# Designing a minibinder against an E. coli fimbrial chaperone

The surface covered by this binder combines an exposed strand edge, a patch of greasy side chains and a pair of acidic residues. It belongs to a fimbria/pilus periplasmic chaperone from Escherichia coli, one of a family of proteins that escort pilus subunits to assembly.

The target sequence: MSLSNIILLLVFCSFSIKAEDNFKGVYIVPTLIEFKDSRKAYIIVYNNTENDYILKQKIIHGDNYASSNLPFFVNPPIRLIKKGDNVTIGIIYLHDNYEMIRKNKYYLSVSFIPKVTSNKSHDNLSVPIVLTQEIPISFVAK

The starting binder, 78 residues long: MPAPHIDVTPDGRIFYVRGDRRTELRVTPEGDYATLVDAETGEPLDQPFRLLRDASLPRRFLLDADGKSQRFILTALR

Predicted structure:
């Protein structure tokens, strides 16, 4: 048995440790949805918390949450996002041209609905809160 | 790094987030409206939130940052 090569196994780990770029809380990237050369756009929802949420998303016109028959498709419209996870949401514009829609204000509404446990009602007076972020949609001129 | 935004815990604490900074907010009355202020100092934020008076929905707040306008709604589950 050769003992001479054992000493030379002081191998440096050349792996670069990358900094965490996850930030605490729930958040969405980007905060402006642009349709430019494609009828498709995407956002990423991050859940950097210790809580699971149900995401519900839809397109709204102006301030009206009862909007219906809008020229968009949202995929998926509802999704569980587990603690520490991220989810991609797709938005598809369904019409052939942008001229009529440029005169209107549309938003992607994303709601974070907590998966509430009833056990906390004895220890505090907190009421679960749904956060909804309304992300503006822009149609970029060619 | 995410754009400035609002974060809410399931127990209803509200935070304004800028980069790695989190500032707890408190809802405070202002006439017929409510605003968001720094929970520690009671001062308004530099990027003021405005409750949309006319909204058909509960408490909508505007955040203007980096030339972009975002809207947030805080709704209590009951």
């Amino acid at each position: 048995m050769s003992l001479s090569n054992i000493i030379l196994l002081l191998v440096f780990c050349s792996f670069s440790i990358k900094a965490e770029d996850n930030f605490k809380g729930v958040y969405i990237v980007p905060t402006l949805i642009e349709f430019k050369d494609s009828r498709k756009a995407y956002i990423i929802v991050y859940n950097n918390t210790e809580n699971d949420y149900i995401l519900k998303q839809k397109i709204i016109h102006g301030d009206n949450y009862a909007s219906s028959n809008l020229p968009f498709f949202v995929n998926p419209p509802i999704r569980l996002i587990k603690k520490g996870d991220n989810v991609t949401i797709g938005i598809i514009y369904l019409h052939d041209n942008y001229e009529m829609i440029r005169k209107n204000k549309y938003y992607l509404s994303v709601s974070f609905i907590p998966k509430v446990t009833s056990n906390k009602s004895h220890d505090n007076l907190s009421v679960p809160i749904v956060l909804t972020q309304e992300i503006p949609i822009s149609f970029v001129a060619k | 790094m995410p754009a400035p935004h609002i974060d809410v815990t399931p127990d209803g604490r509200i935070f304004y987030v800028r980069g790695d900074r989190r500032t707890e907010l408190r809802v405070t009355p202002e006439g017929d409206y409510a605003t968001l202020v720094d929970a520690e100092t009671g001062e308004p934020l530099d990027q003021p939130f405005r409750l949309l008076r006319d909204a058909s929905l509960p408490r909508r707040f505007l955040l203007d940052a980096d030339g972009k306008s975002q809207r947030f709604i805080l709704t209590a589950l009951r």

Binder residues 71 to 77 run alongside target residues 128 to 134, pairing through backbone hydrogen bonds. The binder's N-terminal segment rests on a second patch, from target Phe23 to Tyr27.

All structures and outcomes here come from a predictive model rather than measurement, so real binding may differ. Every substitution is in the binder, and each mutant is built from and compared with the reference, the best design up to that point.

## p.Ala3Leu + p.Pro10Glu + p.Ile73Pro

The mutant p.Ala3Leu + p.Pro10Glu + p.Ile73Pro ranks far lower than the starting design, and the model cannot place it reliably. In the reference, Ala3 only brushes target Thr31, Pro10 rests against target Asn51 and Pro114, and Ile73 pairs its backbone with target Thr132. Proline lacks an amide hydrogen and fits poorly within a paired strand, making position 73 the natural suspect, though the new charge at 10 could also contribute.

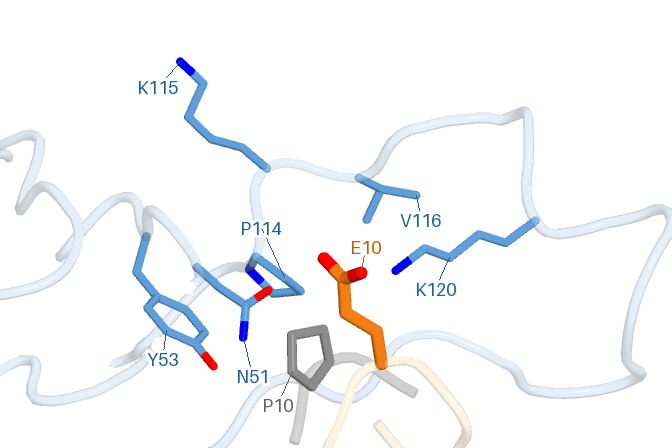
The p.Pro10Glu site laid onto the earlier pose, with the old side chain in gray, the new one in orange and target residues, including Asn51, Tyr53 and Pro114, in blue. Each close-up shows one of several predicted models, with close polar atoms joined by dashes; the text counts only contacts that most of the models share.

## p.Arg60Lys + p.Arg71Gln + p.Leu74Ile

Together, p.Arg60Lys + p.Arg71Gln + p.Leu74Ile score far below the reference and yield no dependable complex. Both original arginines form salt bridges with target Glu134, and Arg71 also bridges to target Asp63. Lysine keeps the charge at 60, but glutamine removes it at 71, probably a poor match for this acidic patch. Isoleucine also reshapes the side chain lying against target Ile129 and Leu131.

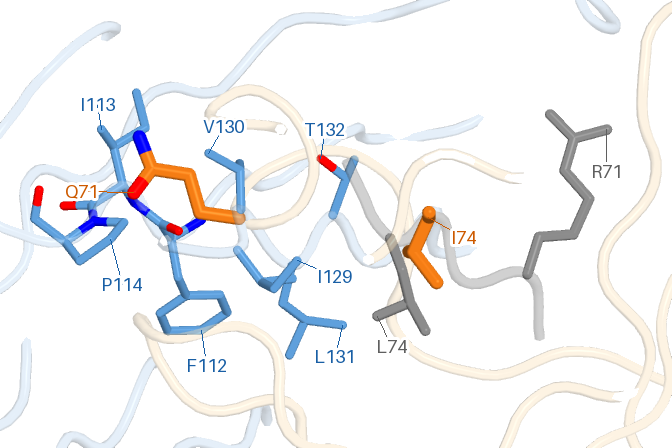
A view of p.Arg71Gln and p.Leu74Ile overlaid on the earlier pose, with target Ile129, Val130, Leu131 and Thr132.

## p.Gly19Asp + p.Leu57Asp + p.Thr75Glu

The acidic trio p.Gly19Asp + p.Leu57Asp + p.Thr75Glu is predicted to destabilize the complex severely, leaving its geometry uncertain. Gly19 grazes target Phe23, Leu57 grazes target Asp63 and Tyr65, and Thr75 pairs with the backbone of target Val130. Aspartate at 57 may repel target Asp63, while glutamate at 75 gives up threonine's preference for strands.

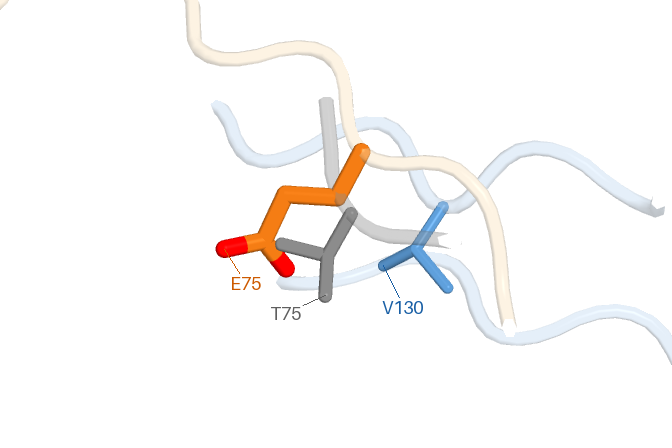
The p.Thr75Glu substitution beside target Val130.

## p.Ile6Ala + p.Arg22Asn + p.Gln70Asp

With p.Ile6Ala + p.Arg22Asn + p.Gln70Asp, the design ranks lower and shifts on the target. Arg22 had hydrogen bonded to the backbone of target Lys24, and Gln70 had touched target Thr31 and bonded to target Gln133. Neither shorter replacement keeps a stable contact.

Ala6 gains a backbone bond to target Val26, and binder Ile14 meets target Ile129. However, binder Met1, Pro2 and Asp7 lose contacts with target Phe23, Tyr27 and Val26, respectively, suggesting a looser hold on that patch.

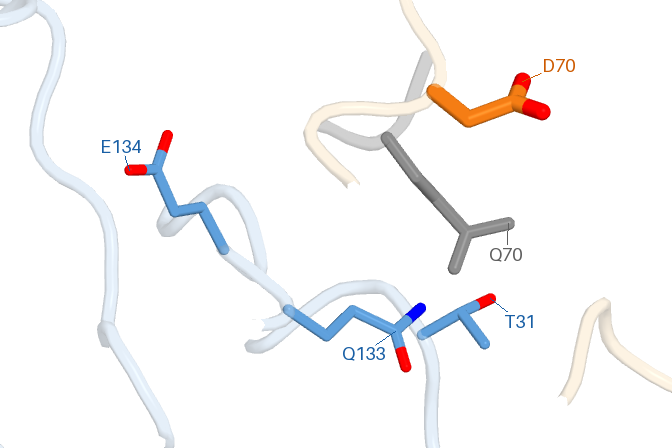
The p.Gln70Asp substitution with target Thr31, Gln133 and Glu134.

## p.Pro2Arg + p.Arg60Met + p.Ile73Phe

The combination p.Pro2Arg + p.Arg60Met + p.Ile73Phe falls far below the reference, with no trustworthy placement. Pro2 normally sits against the rings of target Phe23 and Tyr27, a setting suited to a compact nonpolar residue. Methionine at 60 cannot form the salt bridge to target Glu134, and phenylalanine at 73 may crowd target Tyr65 and Thr132. Any of these could account for the drop.

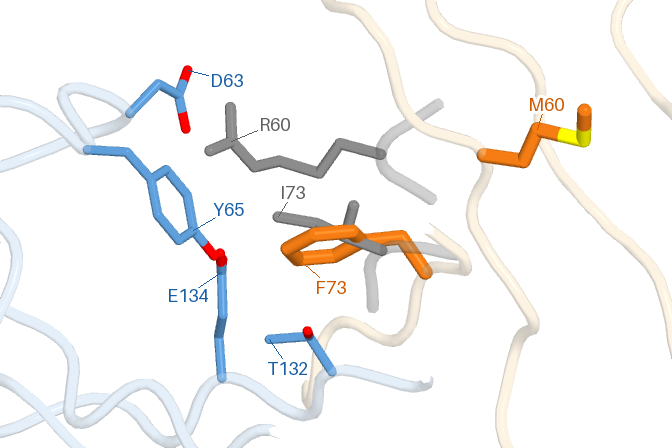
The p.Ile73Phe and p.Arg60Met substitutions among target Asp63, Tyr65, Thr132 and Glu134.

## p.Leu57Asp + p.Gln70Asn + p.Ala76Leu

For p.Leu57Asp + p.Gln70Asn + p.Ala76Leu, the result is a far lower ranking and an unresolved binding mode. Aspartate at 57 again brings negative charge near target Asp63. Asparagine shortens the amide side chain that reaches target Gln133, and leucine adds bulk where Ala76 skims target Val127, Pro128 and Ile129. This mutant cannot separate their effects.

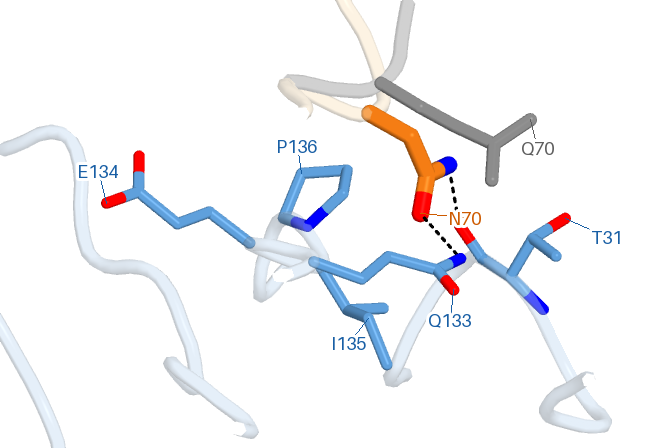
The p.Gln70Asn substitution near target Thr31, Gln133 and Ile135.

## p.His5Trp + p.Ser69Trp + p.Phe72Thr

Introducing p.His5Trp + p.Ser69Trp + p.Phe72Thr puts the design far below the reference, and no convincing complex emerges. His5 had bonded to the backbone of target Val26 and leaned on target Tyr27, while Ser69 had only just reached target Pro136. Tryptophans may be too large for these sites. Threonine, meanwhile, removes the aromatic ring that covers target Gln133.

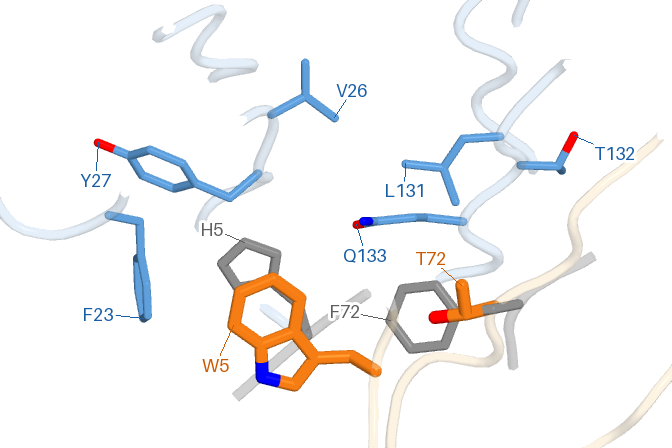
The p.His5Trp and p.Phe72Thr substitutions with target Val26, Tyr27 and Gln133.

## p.Ile6Leu + p.Leu57Phe + p.Phe72Ile

The all-hydrophobic set p.Ile6Leu + p.Leu57Phe + p.Phe72Ile ranks far lower, without a reliable docking arrangement. Ile6 and Leu57 have only marginal target contacts, so changing them might act through the binder's own packing. Position 72 again loses its flat ring against target Gln133, hinting that shape matters here as well as greasiness.

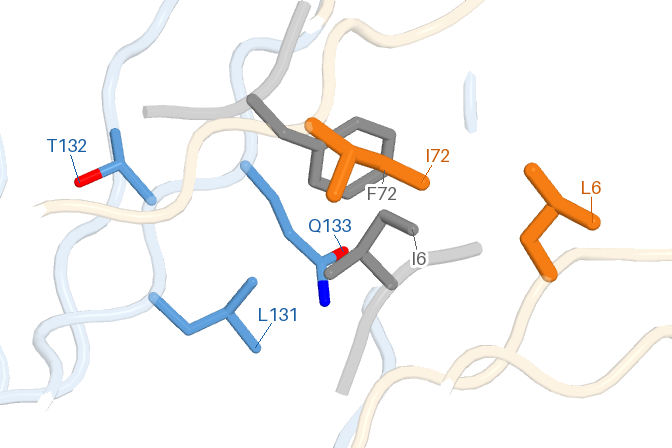
The p.Phe72Ile and p.Ile6Leu substitutions beside target Leu131, Thr132 and Gln133.

## p.Ala76Leu

On its own, p.Ala76Leu scores far below the reference, and the model no longer settles on a complex. Ala76 lies in the pairing strand, lightly touching target Val127, Pro128 and Ile129. A light contact evidently need not mean spare room: leucine may push the strands apart. This substitution could also suffice to explain the earlier triple mutant containing it.

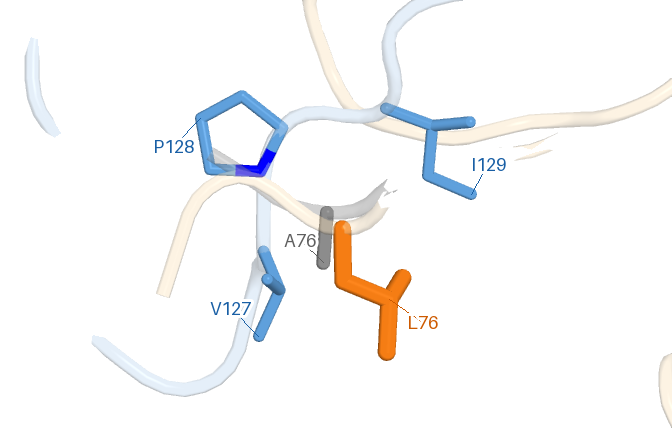
The p.Ala76Leu substitution next to target Val127, Pro128 and Ile129.

## p.Asp11Glu + p.Leu74Asp + p.Leu77Ala

The substitutions p.Asp11Glu + p.Leu74Asp + p.Leu77Ala are predicted to destabilize the complex greatly, with no clear placement remaining. Asp11 is peripheral, near target Ser126 and Val127. The leucines are more involved, with Leu74 against target Ile129 and Leu131, and Leu77 against target Pro128 and Val130. Putting a charge on one greasy surface and uncovering the other is the likeliest cost.

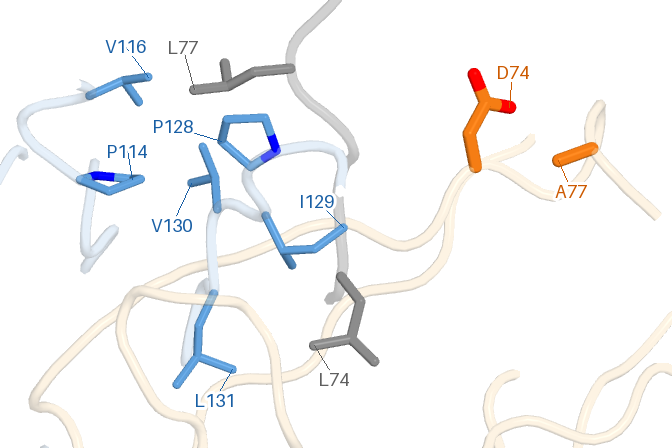
An overlay of p.Leu77Ala and p.Leu74Asp on the earlier pose, with target Pro128, Ile129, Val130 and Leu131.

## p.Leu57Pro + p.Leu74Ile + p.Leu77Phe

A far lower ranking follows p.Leu57Pro + p.Leu74Ile + p.Leu77Phe, and the binder's position is again uncertain. Proline may distort the loop at 57. Isoleucine branches closer to the backbone than Leu74 does, and phenylalanine needs more room than Leu77 beside target Pro128 and Val130. Staying nonpolar does not guarantee a fit, although the culprit is unknown.

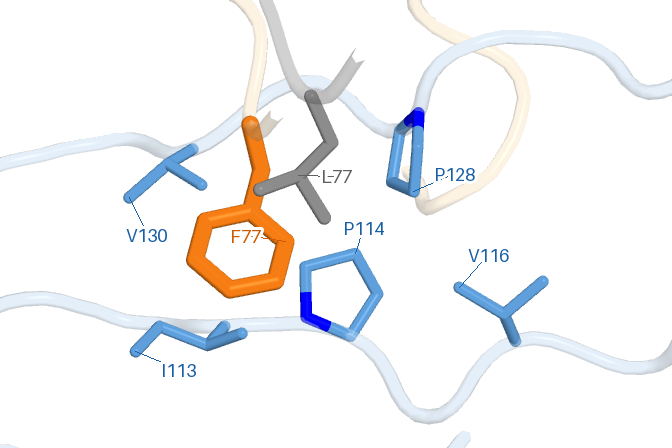
The p.Leu77Phe substitution near target Pro114, Pro128 and Val130.

## p.Lys68Gln + p.Gln70Asn + p.Phe72Tyr

The mutant p.Lys68Gln + p.Gln70Asn + p.Phe72Tyr ranks far higher and becomes the new reference. Gln68 keeps lysine's contact with target Leu32 and adds a hydrogen bond to target Thr31. Asn70 preserves the bond to target Gln133 while gaining one to the backbone of target Thr31. Tyr72 retains a ring against target Gln133 and now hydrogen bonds to it too.

Elsewhere, binder Pro10 gains a backbone bond with target Ile129, while binder Arg60 lets go of target Asp63 and Glu134. Neutral polar groups appear to suit the target's threonine and glutamine, but the credit belongs to the set. Asn70 also appeared in a poorly ranked mutant, which shows how companions can obscure what a residue offers.

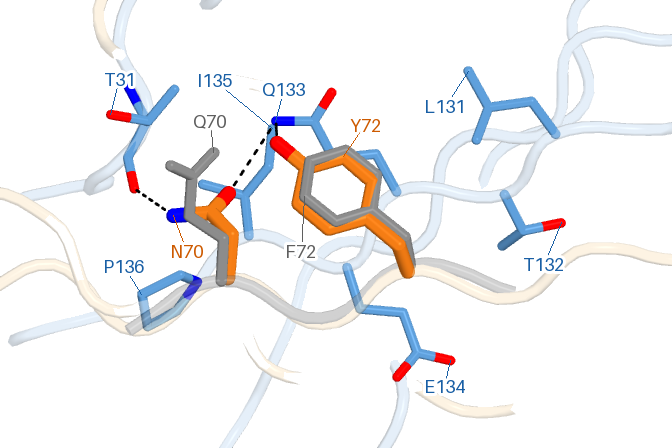
The p.Gln70Asn and p.Phe72Tyr substitutions around target Thr31, Leu131 and Gln133.

## p.Ser69Pro

Adding p.Ser69Pro is predicted to stabilize the complex further, and it is carried forward. Serine had faint contacts with target Tyr107 and Pro136, and proline keeps only the latter. Its neighbors adjust: Asn70 now reaches target Ile135, while Gln68 leaves target Thr31 and Leu32. Direct contact does not explain the gain, so proline may instead stiffen the loop leading into the pairing strand.

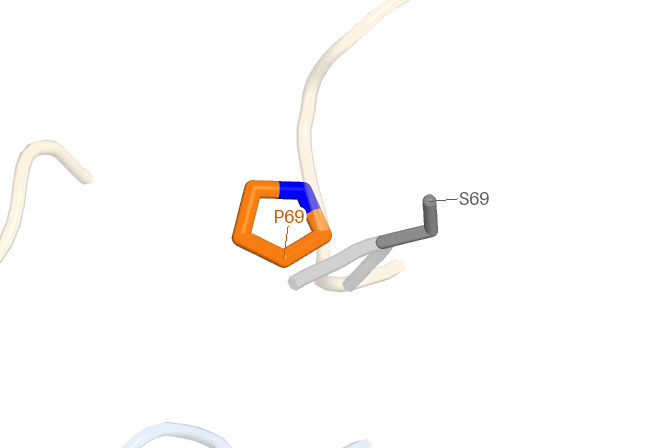
The p.Ser69Pro substitution, with no target residue near enough to be drawn.

## p.Val8Gln + p.Arg71Tyr + p.Tyr72Asp

Against the updated reference, p.Val8Gln + p.Arg71Tyr + p.Tyr72Asp scores far lower and lacks a credible pose. Glutamine puts a polar group where Val8 meets target Ile129 and Leu131. Tyrosine at 71 cannot make the salt bridges to target Asp63 and Glu134, and aspartate at 72 removes the ring against target Gln133. Each plausibly contributes.

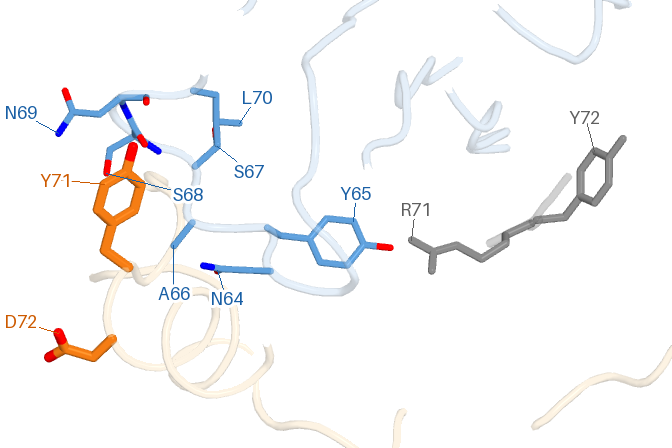
The p.Arg71Tyr and p.Tyr72Asp substitutions laid onto the earlier pose, with target Asn64, Tyr65 and Ala66 among the residues drawn.

## p.Arg60Lys

Tested alone, p.Arg60Lys ranks far below the reference. By this stage, Arg60 lies against target Tyr65 and hydrogen bonds to it. Lysine keeps a hydrogen bond and gains a salt bridge with target Asp63, but loses the packing. Binder Gln68 returns to target Leu32, while Asn70 leaves target Ile135. Arginine's flat guanidinium may suit the tyrosine ring better, though these exchanges hardly explain so large a drop.

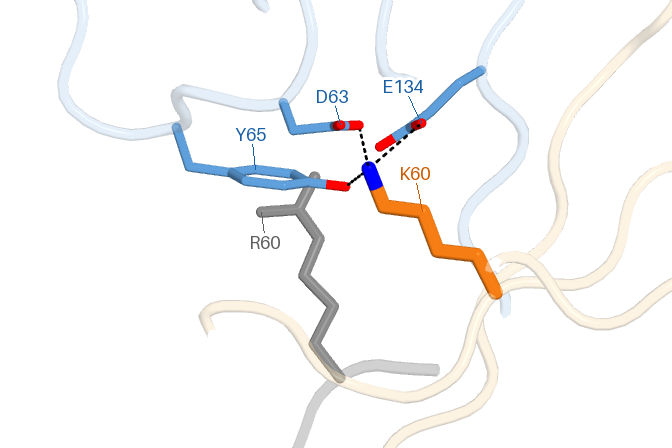
The p.Arg60Lys substitution, with the old binder laid onto the new pose, near target Asp63, Tyr65 and Glu134.

## p.Arg71Asn

The single substitution p.Arg71Asn is predicted to destabilize the complex sharply, and the model finds no firm placement. Arg71 bridges to target Asp63 and Glu134, bonds to the backbone of target Gly62 and lies against target Tyr107. Short, neutral asparagine probably cannot reproduce that network, even if its backbone could still pair with target Glu134.

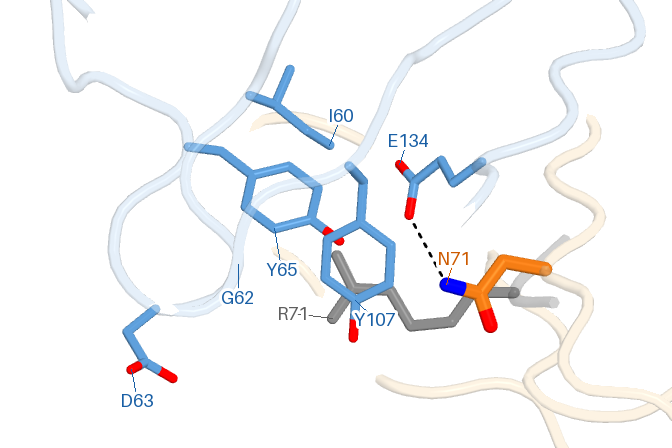
The p.Arg71Asn substitution with target Gly62, Asp63, Tyr107 and Glu134.

## p.Gly12Arg

With p.Gly12Arg, the design scores far below the reference and the binder moves. Gly12 just touches target Ile129, whereas arginine finds no lasting partner. Binder Ile73 and Leu74 pick up packing along the target strand, but Pro10 loses its backbone bond to target Ile129. Glycine may permit a backbone shape that holds the preceding loop in place.

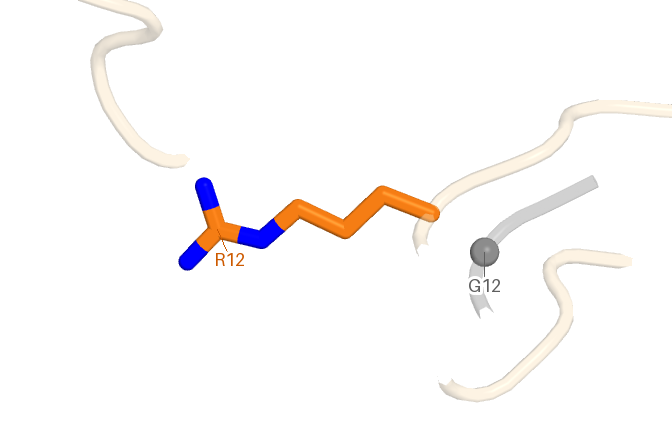
The p.Gly12Arg substitution, with the old binder laid onto the new pose and no target residue close enough to show.

## p.Arg71Lys

The charge-preserving p.Arg71Lys ranks far lower than the reference. Lysine retains backbone pairing and packing with target Glu134, but loses the salt bridges, the bond to target Gly62 and the contact with target Tyr107. Binder Tyr72 and Ile73 gain contacts with target Leu131 and Glu134, respectively, as Ile73 leaves target Tyr65. Taken with the asparagine result, this suggests that the site needs arginine's reach and branched hydrogen-bonding head as well as its charge.

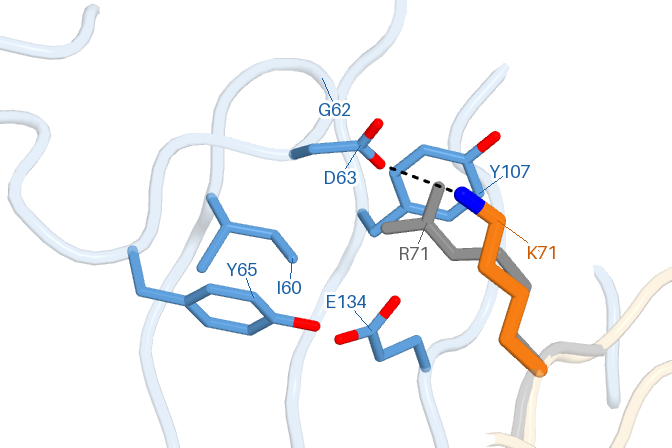
The p.Arg71Lys substitution among target Gly62, Asp63, Tyr107 and Glu134.

## What this target wants from a binder

The best design carries p.Lys68Gln + p.Ser69Pro + p.Gln70Asn + p.Phe72Tyr. It ranks far higher than the start, and its interface is predicted with confidence.

Its sequence: MPAPHIDVTPDGRIFYVRGDRRTELRVTPEGDYATLVDAETGEPLDQPFRLLRDASLPRRFLLDADGQPNRYILTALR

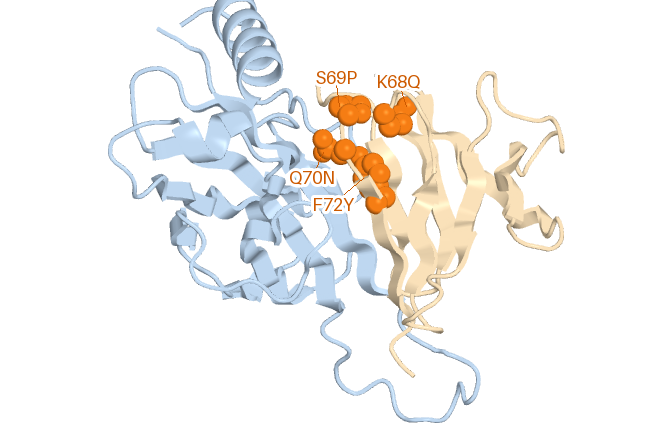
The final complex, with the target in pale blue, the binder in pale orange and side chains that differ from the start as orange spheres.

The predictions favor an intact binder strand whose backbone at 71, 73, 75 and 77 pairs with target Glu134, Thr132, Val130 and Pro128. Arginine is preferred at 71, facing target Asp63 and Glu134, and at 60, against target Tyr65. Leading into the strand, the model favors proline at 69 and, as a set, glutamine at 68, asparagine at 70 and tyrosine at 72. The last two engage target Gln133, with Asn70 also holding target Thr31.

The best design keeps nonpolar Val8, Ile73, Leu74 and Leu77 against the target, Pro10 beside target Pro114, and the N-terminal segment and Arg22 on the patch from target Phe23 to Tyr27. Support for these choices is less direct, since they were changed only in combinations.

The clearest things to avoid are lysine in place of Arg60 or Arg71, asparagine at 71, and bulky replacements for Gly12 or Ala76. More tentatively, the predictions argue against proline within the pairing strand, charge on the greasy patch and loss of the aromatic ring at 72.